The target was an MmcQ-like protein, with this sequence: MDLAALRNICLAFPGAYEDYPFGPETAVFKVRANIAGGARHEAKLFALSSMDPRDLYVNLKCEPTLAVQLRAAHPEITGAWHMNKTHWNGVRLDGTLPDDMIRDMVEDSYDLVVAGLTRKQQEQLGWARLAGSRGVNQ

The starting nanobody, numbered sequentially along its chain, was: QVQLQESGGGLVQAGGSLRLSCAASGTTFSNYVPGWYRQAPGKEREFVATIFPDGKTSYADSVKGRFTISRDNAKNTVYLQMNSLKPEDTAVYYCAVYRLGDDVSEYWGQGTQVTVSS

In silico complex, binder last:
């Protein structure tokens, strides 16, 4: 999976946008629900990636038990650098992991982050945990 | 609750220097990634500099070699030393911090005005 494919996957989620809060060498993908009178800190990071195609990685939120299992099974997956390693994996994007696996991990990260938002925010995003498509229930 | 207060802004002639400070309160600063951002009138807010917990820094290309970010964890304070100032550096400068915990959170100051006259 290359950087362009990663960006396309991340930006396809409801409320997703790209930001560079750590400088031009690190992309951050955030989710924001537009709520009238909302606080300025409503956007939440769900993915962080390098911008160097020779050293491409993405940090993704993961359930702690699954994070340990994924790291044990895949040398490409480690504790995320500069992030809470209990909840965040670093995933090397060098072509060894299947694209579908990476896509599922990005989706899981987005879902974990949105699950922590308020019900009002989740409704604005059209998100529900059991939806057959992204964030819509019934 | 994390609160950030910027200070040290003002009016300065081109070629001059200013030192911005950002004091944090309401939490321990050690697990935060602080940065400086700026917004000129009619423009989007842009990245200026950040400093990571391990001391690594990142700068916007437009300020490299002129600006230096530093931190003092004992004082819960981050600094931006701005040298060789140019009129295009005129903006409101914001301090912000990212907490890279089990959830990622961000907190912003109110901003301080920097005006560089030609």
């Amino acid at each position: 999976m290359d950087l362009a494919a990663l960006r396309n996957i991340c930006l396809a989620f409801p409320g997703a946008y790209e930001d560079y809060p750590f400088g031009p060498e690190t992309a951050v993908f955030k989710v924001r629900a537009n709520i009238a009178g909302g606080a300025r800190h409503e956007a939440k990071l769900f993915a962080l990636s390098s911008m160097d195609p020779r050293d491409l990685y993405v940090n993704l939120k993961c359930e702690p038990t699954l994070a340990v299992q994924l790291r044990a099974a895949h040398p490409e997956i480690t504790g995320a650098w500069h992030m809470n390693k209990t909840h965040w994996n670093g995933v090397r994007l060098d072509g060894t992991l299947p694209d579908d696996m990476i896509r599922d991990m990005v989706e899981d990260s987005y879902d974990l982050v949105v699950a922590g938002l308020t019900r009002k925010q989740q409704e604005q995003l059209g998100w529900a945990r059991l939806a057959g498509s992204r964030g819509v229930n019934q | 609750q994390v609160q950030l207060q910027e200070s040290g802004g003002g009016l300065v002639q081109a070629g001059g220097s200013l030192r911005l400070s950002c004091a944090a309160s309401g939490t321990t600063f050690s697990n935060y990634v602080p940065g400086w951002y700026r917004q000129a009138p009619g423009k989007e807010r842009e990245f200026v500099a950040t400093i990571f917990p391990d001391g690594k820094t990142s700068y916007a290309d437009s300020v490299k070699g002129r600006f230096t970010i530093s931190r003092d964890n004992a004082k819960n304070t981050v600094y931006l030393q701005m040298n060789s100032l140019k009129p295009e550096d005129t903006a409101v400068y914001y301090c912000a911090v990212y907490r890279l915990g089990d959830d990622v959170s961000e907190y912003w100051g109110q901003g301080t005005q920097v005006t560089v006259s030609s």

Every structure here was a prediction, and computation alone decided whether a substitution strengthened, weakened or maintained binding.

We began with V33M/E106N. The binder's V33, in CDR1, rested against target F22, while its E106, in CDR3, formed a salt bridge with target K30. The candidate was inferior by the score. Methionine still reached F22, but the uncharged asparagine had no lasting partner, and several other CDR3 hydrogen bonds disappeared. Losing the charge pair may have loosened that loop, although the methionine could share the blame.

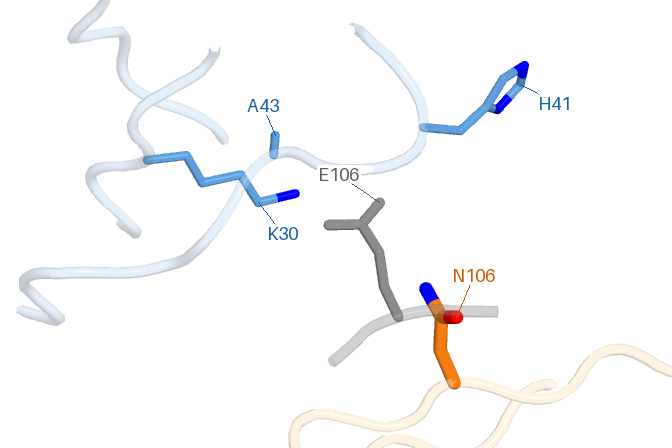
E106N near target K30, H41 and A43, with the old side chain in gray, the new one in orange and target residues in blue. Each close-up shows one of several predicted models, with close polar atoms joined by dashes; the description keeps to bonds found in a majority of the models.

Next came F52H/Y107M. In the binder's CDR2, F52 lay against target F22 and H82, whereas Y107 in CDR3 made no consistent contact. By the score, this pair was far inferior, and the complex could not be modelled reliably. A smaller, more polar ring may have suited that aromatic patch poorly, but the effects of the two substitutions could not be separated.

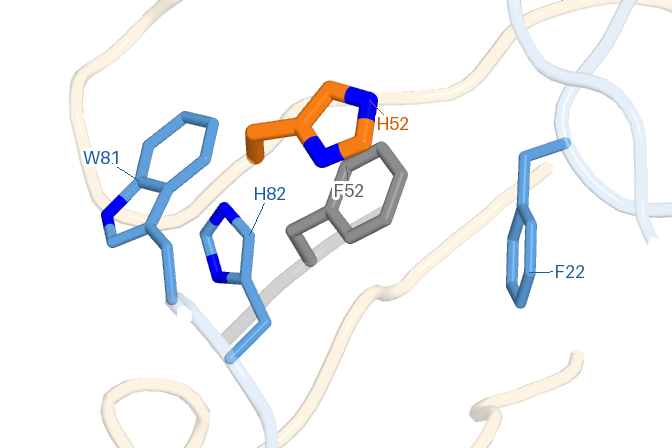
F52H with target F22, W81 and H82.

Y98F removed a hydroxyl from CDR3, where the tyrosine touched target P21, F22 and K30 and hydrogen-bonded to that lysine. The score was essentially unchanged. Phenylalanine kept P21 and F22 but let go of K30, and binder V104 lost touch with target W88. Apparently the hydrogen bond was worth little, as often happens when water can take its place.

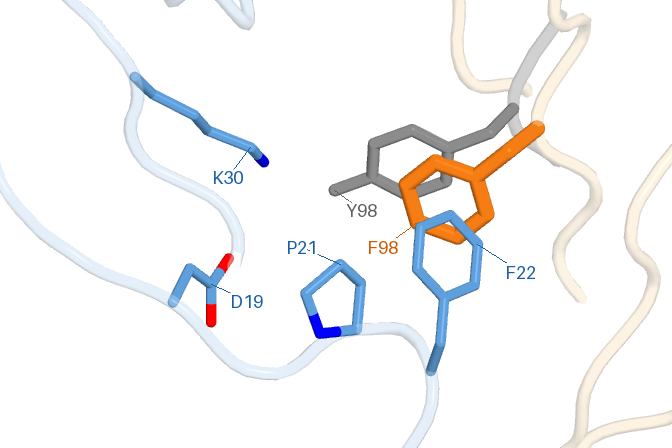
Y98F among target D19, P21, F22 and K30.

In D54M/Y107L, the binder gave up a CDR2 aspartate that touched and hydrogen-bonded to target H82, along with the tyrosine that had no regular partner. This candidate proved inferior to the working design, still our starting sequence. Methionine lay against target W81 and H82, leucine found nothing to hold, and binder D102 lost its backbone hydrogen bond to target W88. Perhaps the added nonpolar contact did not repay the lost hydrogen bonds, or perhaps the tyrosine supported the binder's own structure.

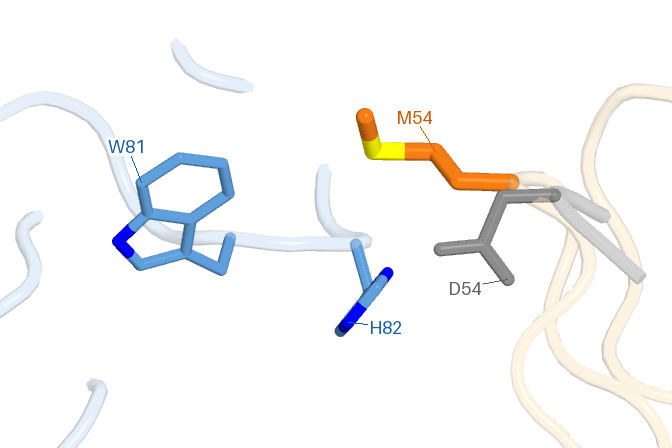
D54M beside target W81 and H82.

D102E/V104I lengthened two CDR3 side chains. D102 touched target H87 and made backbone hydrogen bonds to target K61 and W88, while V104 sat against target L45 and W88. The result was level with the working design. Glutamate retained H87 and W88 but not K61. Isoleucine added contact with target M83 and a backbone hydrogen bond to L45, while binder L100 lost its bond to target N84. These gains and losses may simply have cancelled.

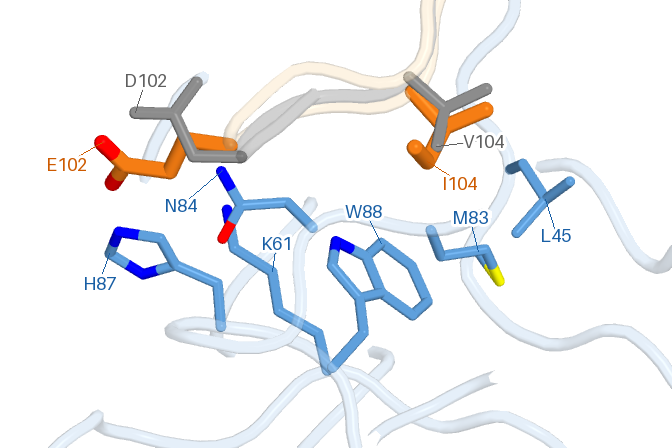
D102E/V104I with target L45, K61, M83, N84, H87 and W88.

We returned to CDR2 with T50M/P53S, where the threonine contacted target F22 and the proline contacted target H82. The score placed this candidate as inferior. Methionine stayed on F22, but serine only grazed H82, and binder S58 lost its hydrogen bond to the F22 backbone. The longer methionine could have crowded that region, or removing the rigid proline could have relaxed the loop.

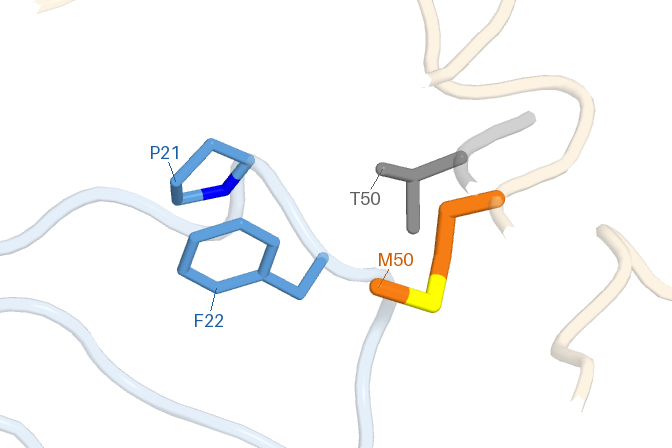
T50M next to target P21 and F22.

F52Y added just a hydroxyl to the binder ring that met target F22 and H82. It came out inferior by the score. Tyrosine held on to H82 but no longer engaged F22. A plausible reading is that a polar tip fitted badly here and shifted the ring away from its hydrophobic partner.

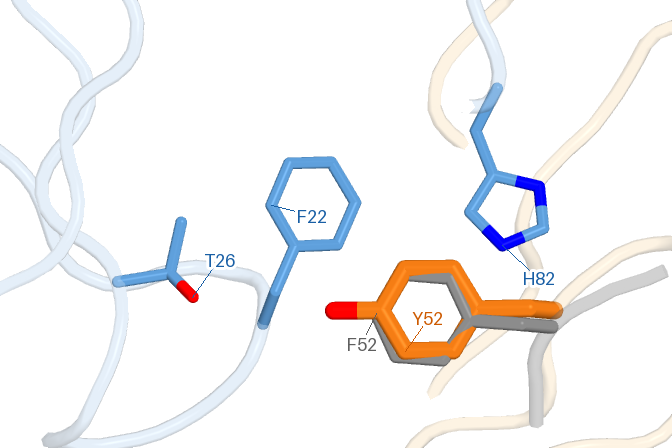
F52Y with target F22, T26 and H82.

L100I moved a branch point in CDR3. The leucine nestled against target H82 and M83, and its backbone hydrogen-bonded to that of target N84. This substitution was inferior to the working design. Of those partners isoleucine kept only M83, although binder S105 gained a hydrogen bond to target K44. Since the two isomers are similarly hydrophobic, shape was the likely cause: branching close to the backbone restricts how a side chain can settle.

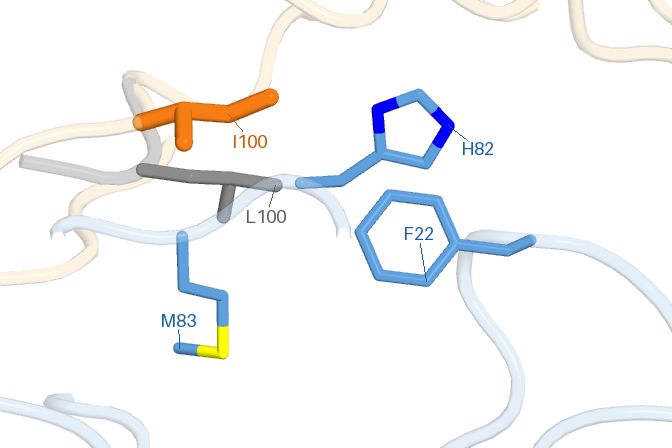
L100I near target F22, H82 and M83.

Its neighbour was changed in G101E, replacing a glycine whose backbone hydrogen-bonded to target W88. The score showed no real difference. Glutamate preserved that bond, although binder Y98 and D102 lost theirs to target K30 and W88, respectively. The position seemed to have room for a side chain, but the acid found no partner of its own.

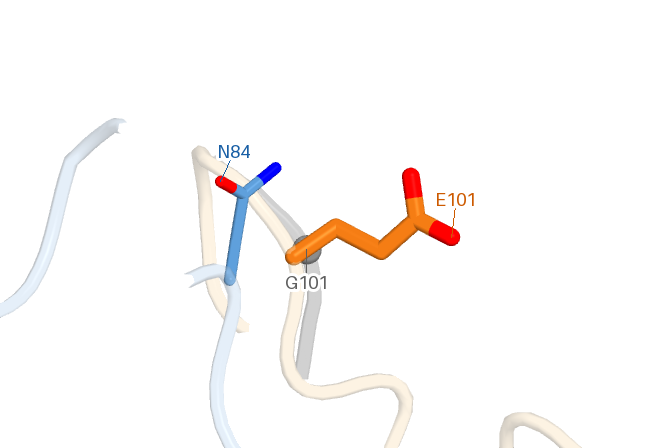
G101E beside target N84.

Further along CDR3, D103Y/V104L replaced an aspartate salt-bridged to target K61 and the valine lying on target L45 and W88. By the score, this was about a tie. Tyrosine made no persistent contact, while leucine shifted to target F22 and K30, and binder L100 reached target F22 and L48. Meanwhile, binder F47 left target P21, and the hydrogen bonds from binder Y98 and L100 vanished. New hydrophobic contact may have offset the lost polar interactions.

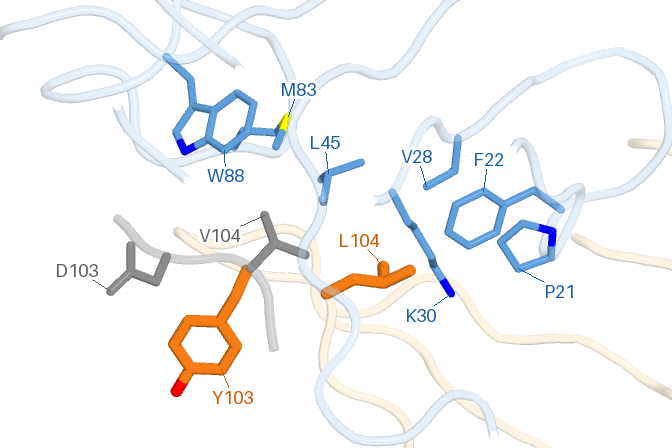
V104L/D103Y with target P21, F22, V28, K30, L45, M83 and W88.

Y98H put a smaller, more polar ring in place of the binder tyrosine that spanned target P21, F22 and K30. The candidate scored on a par with the working design. Histidine touched only F22. The binder's framework residues Y37 and F47 no longer pressed on P21, and its L100 gained F22 while losing the bond to target N84. Together with Y98F, this suggested that a ring against F22 was sufficient at this position.

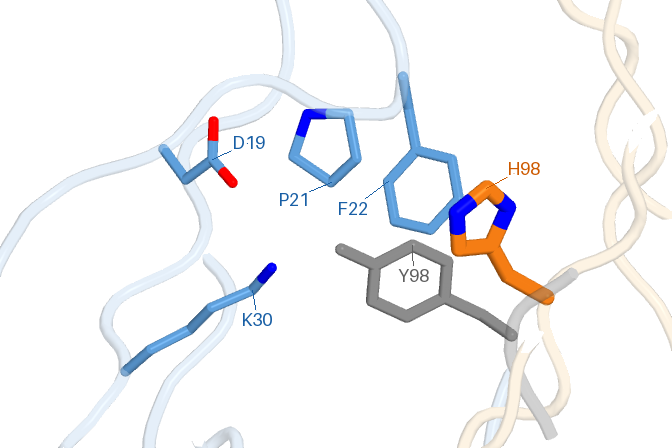
Y98H among target D19, P21, F22 and K30.

Y59L/L100E combined a change to a CDR2 tyrosine that merely brushed target P24 with a change to the CDR3 leucine on target H82 and M83. The score judged it far inferior, and no dependable binding arrangement emerged. Placing a charge against nonpolar surface carries a cost in lost hydration, which made the glutamate the likelier cause, though neither substitution was tested alone.

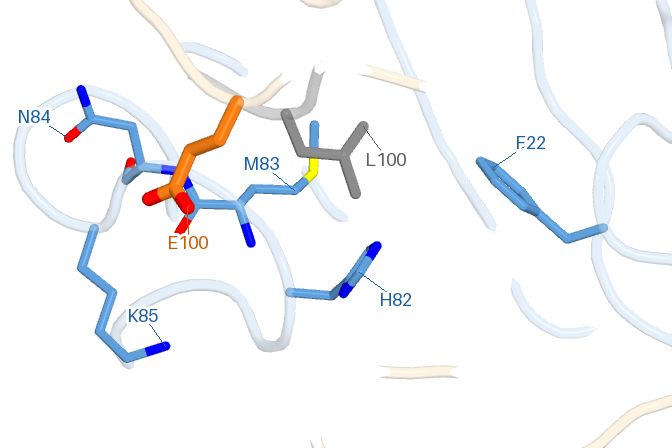
L100E with target F22, H82, M83, N84 and K85.

F52W enlarged the CDR2 ring lying against target F22 and H82. This candidate was superior by the score and became the working design. Tryptophan kept both partners, so the list of contacts alone did not explain the gain. Its broad, mostly nonpolar face probably covered them more fully, without the protruding hydroxyl of tyrosine or the small, polar ring of histidine.

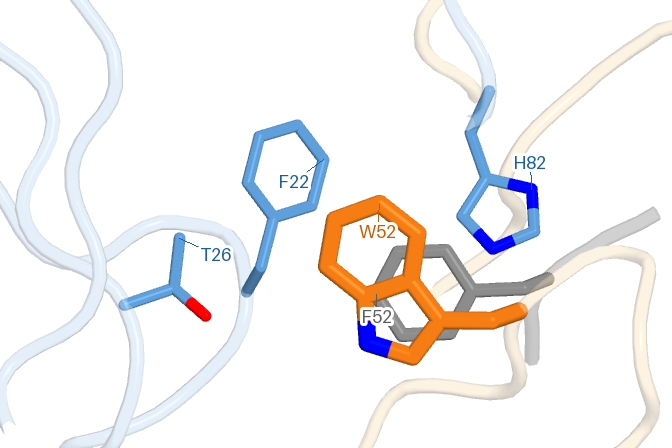
F52W near target F22, T26 and H82.

On that background came G101S/V104L, altering the CDR3 glycine whose backbone bonded to target W88 and the valine touching target L45 and W88. The pair was superior by the score, and both substitutions joined F52W in the working design. Serine made a backbone hydrogen bond with target N84, and leucine contacted target F22, V28 and L45. Elsewhere, binder W52 reached target T26, binder L100 reached target L48, and binder D102 settled against N84. In exchange, binder Y37 and D54 eased off target P21 and H82, respectively, and binder Y98 lost its bond to target K30. CDR3 seemed to have found a better hydrophobic fit. V104L had earlier given a tie alongside D103Y, so neither substitution could take the credit alone.

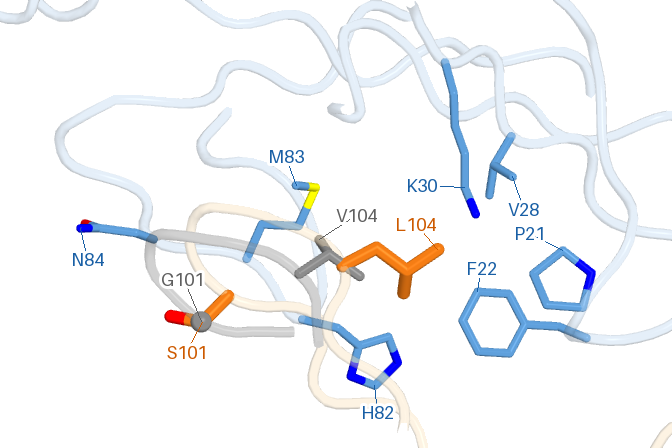
V104L/G101S, with the old binder laid onto the new pose, among target P21, F22, V28, K30, H82, M83 and N84.

N31G/D54N changed a CDR1 asparagine with no stable target contact and the CDR2 aspartate, which by now only skimmed target W81. The score stayed about where it was. Glycine made no lasting contact either, and the new asparagine likewise skimmed W81. Both positions appeared too peripheral in this pose for such changes to matter.

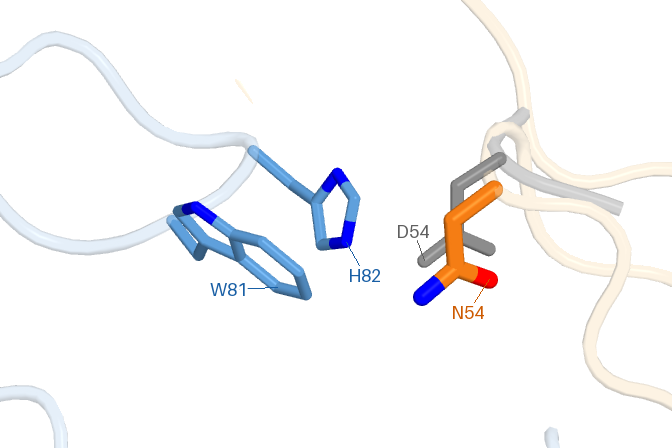
D54N beside target W81 and H82.

K56R exchanged one positive side chain for another in CDR2, where the lysine had once touched target W81 but no longer had a regular partner. This candidate was comparable to the working design. Arginine also stayed unengaged, presumably facing solvent, and it was not retained.

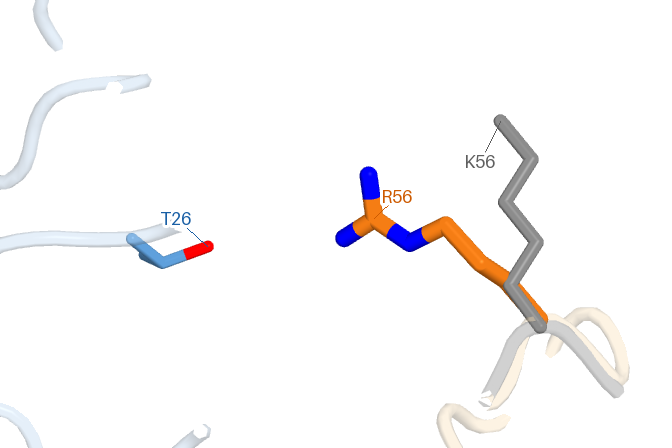
K56R near target T26.

The best design therefore carried F52W/G101S/V104L. It was far superior to the start by the score, with moderate confidence in its predicted interface, and its sequence was: QVQLQESGGGLVQAGGSLRLSCAASGTTFSNYVPGWYRQAPGKEREFVATIWPDGKTSYADSVKGRFTISRDNAKNTVYLQMNSLKPEDTAVYYCAVYRLSDDLSEYWGQGTQVTVSS

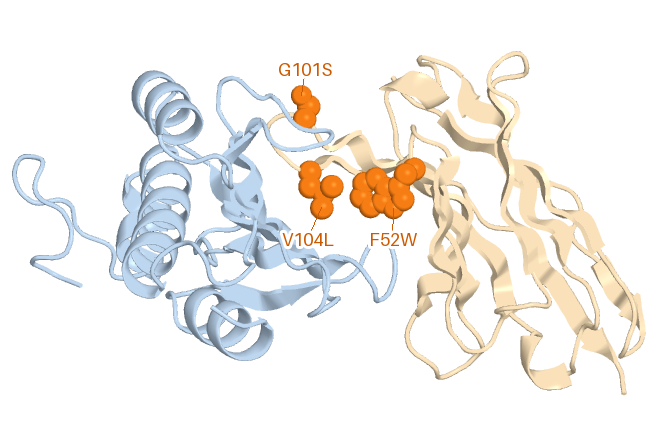
The whole final complex, with the target in pale blue, the binder in pale orange and side chains that differ from the start as orange spheres.

So what did this target want? Above all, the predictions favored enclosing its loop residue F22, which met binder V33, F47, T50, W52, Y98, L100 and L104. They preferred a broad aromatic side chain at binder position 52, spanning target F22 and H82, and leucine at position 100, against target F22, L48 and M83. Leucine at position 104, reaching target strand residues V28 and L45, was favored together with serine at 101.

Polar contacts framed that core in the model. Binder Y37 and S58 hydrogen-bonded to the target backbone at P21 and F22, binder S101 and D102 engaged target N84, and binder D103 formed a salt bridge with target K44, although it also lay near the like-charged target E42. Binder position 98 accepted each ring tried, and positions 31, 54 and 56 tolerated modest changes in the final pose.

The predictions argued against tyrosine at binder position 52 and isoleucine at 100. Less certainly, because these came in paired substitutions, they discouraged histidine at 52, a negative charge at 100, and disturbing the binder's T50, P53 or E106. On the whole, they favored well-shaped hydrophobic contact around target F22 over keeping every hydrogen bond.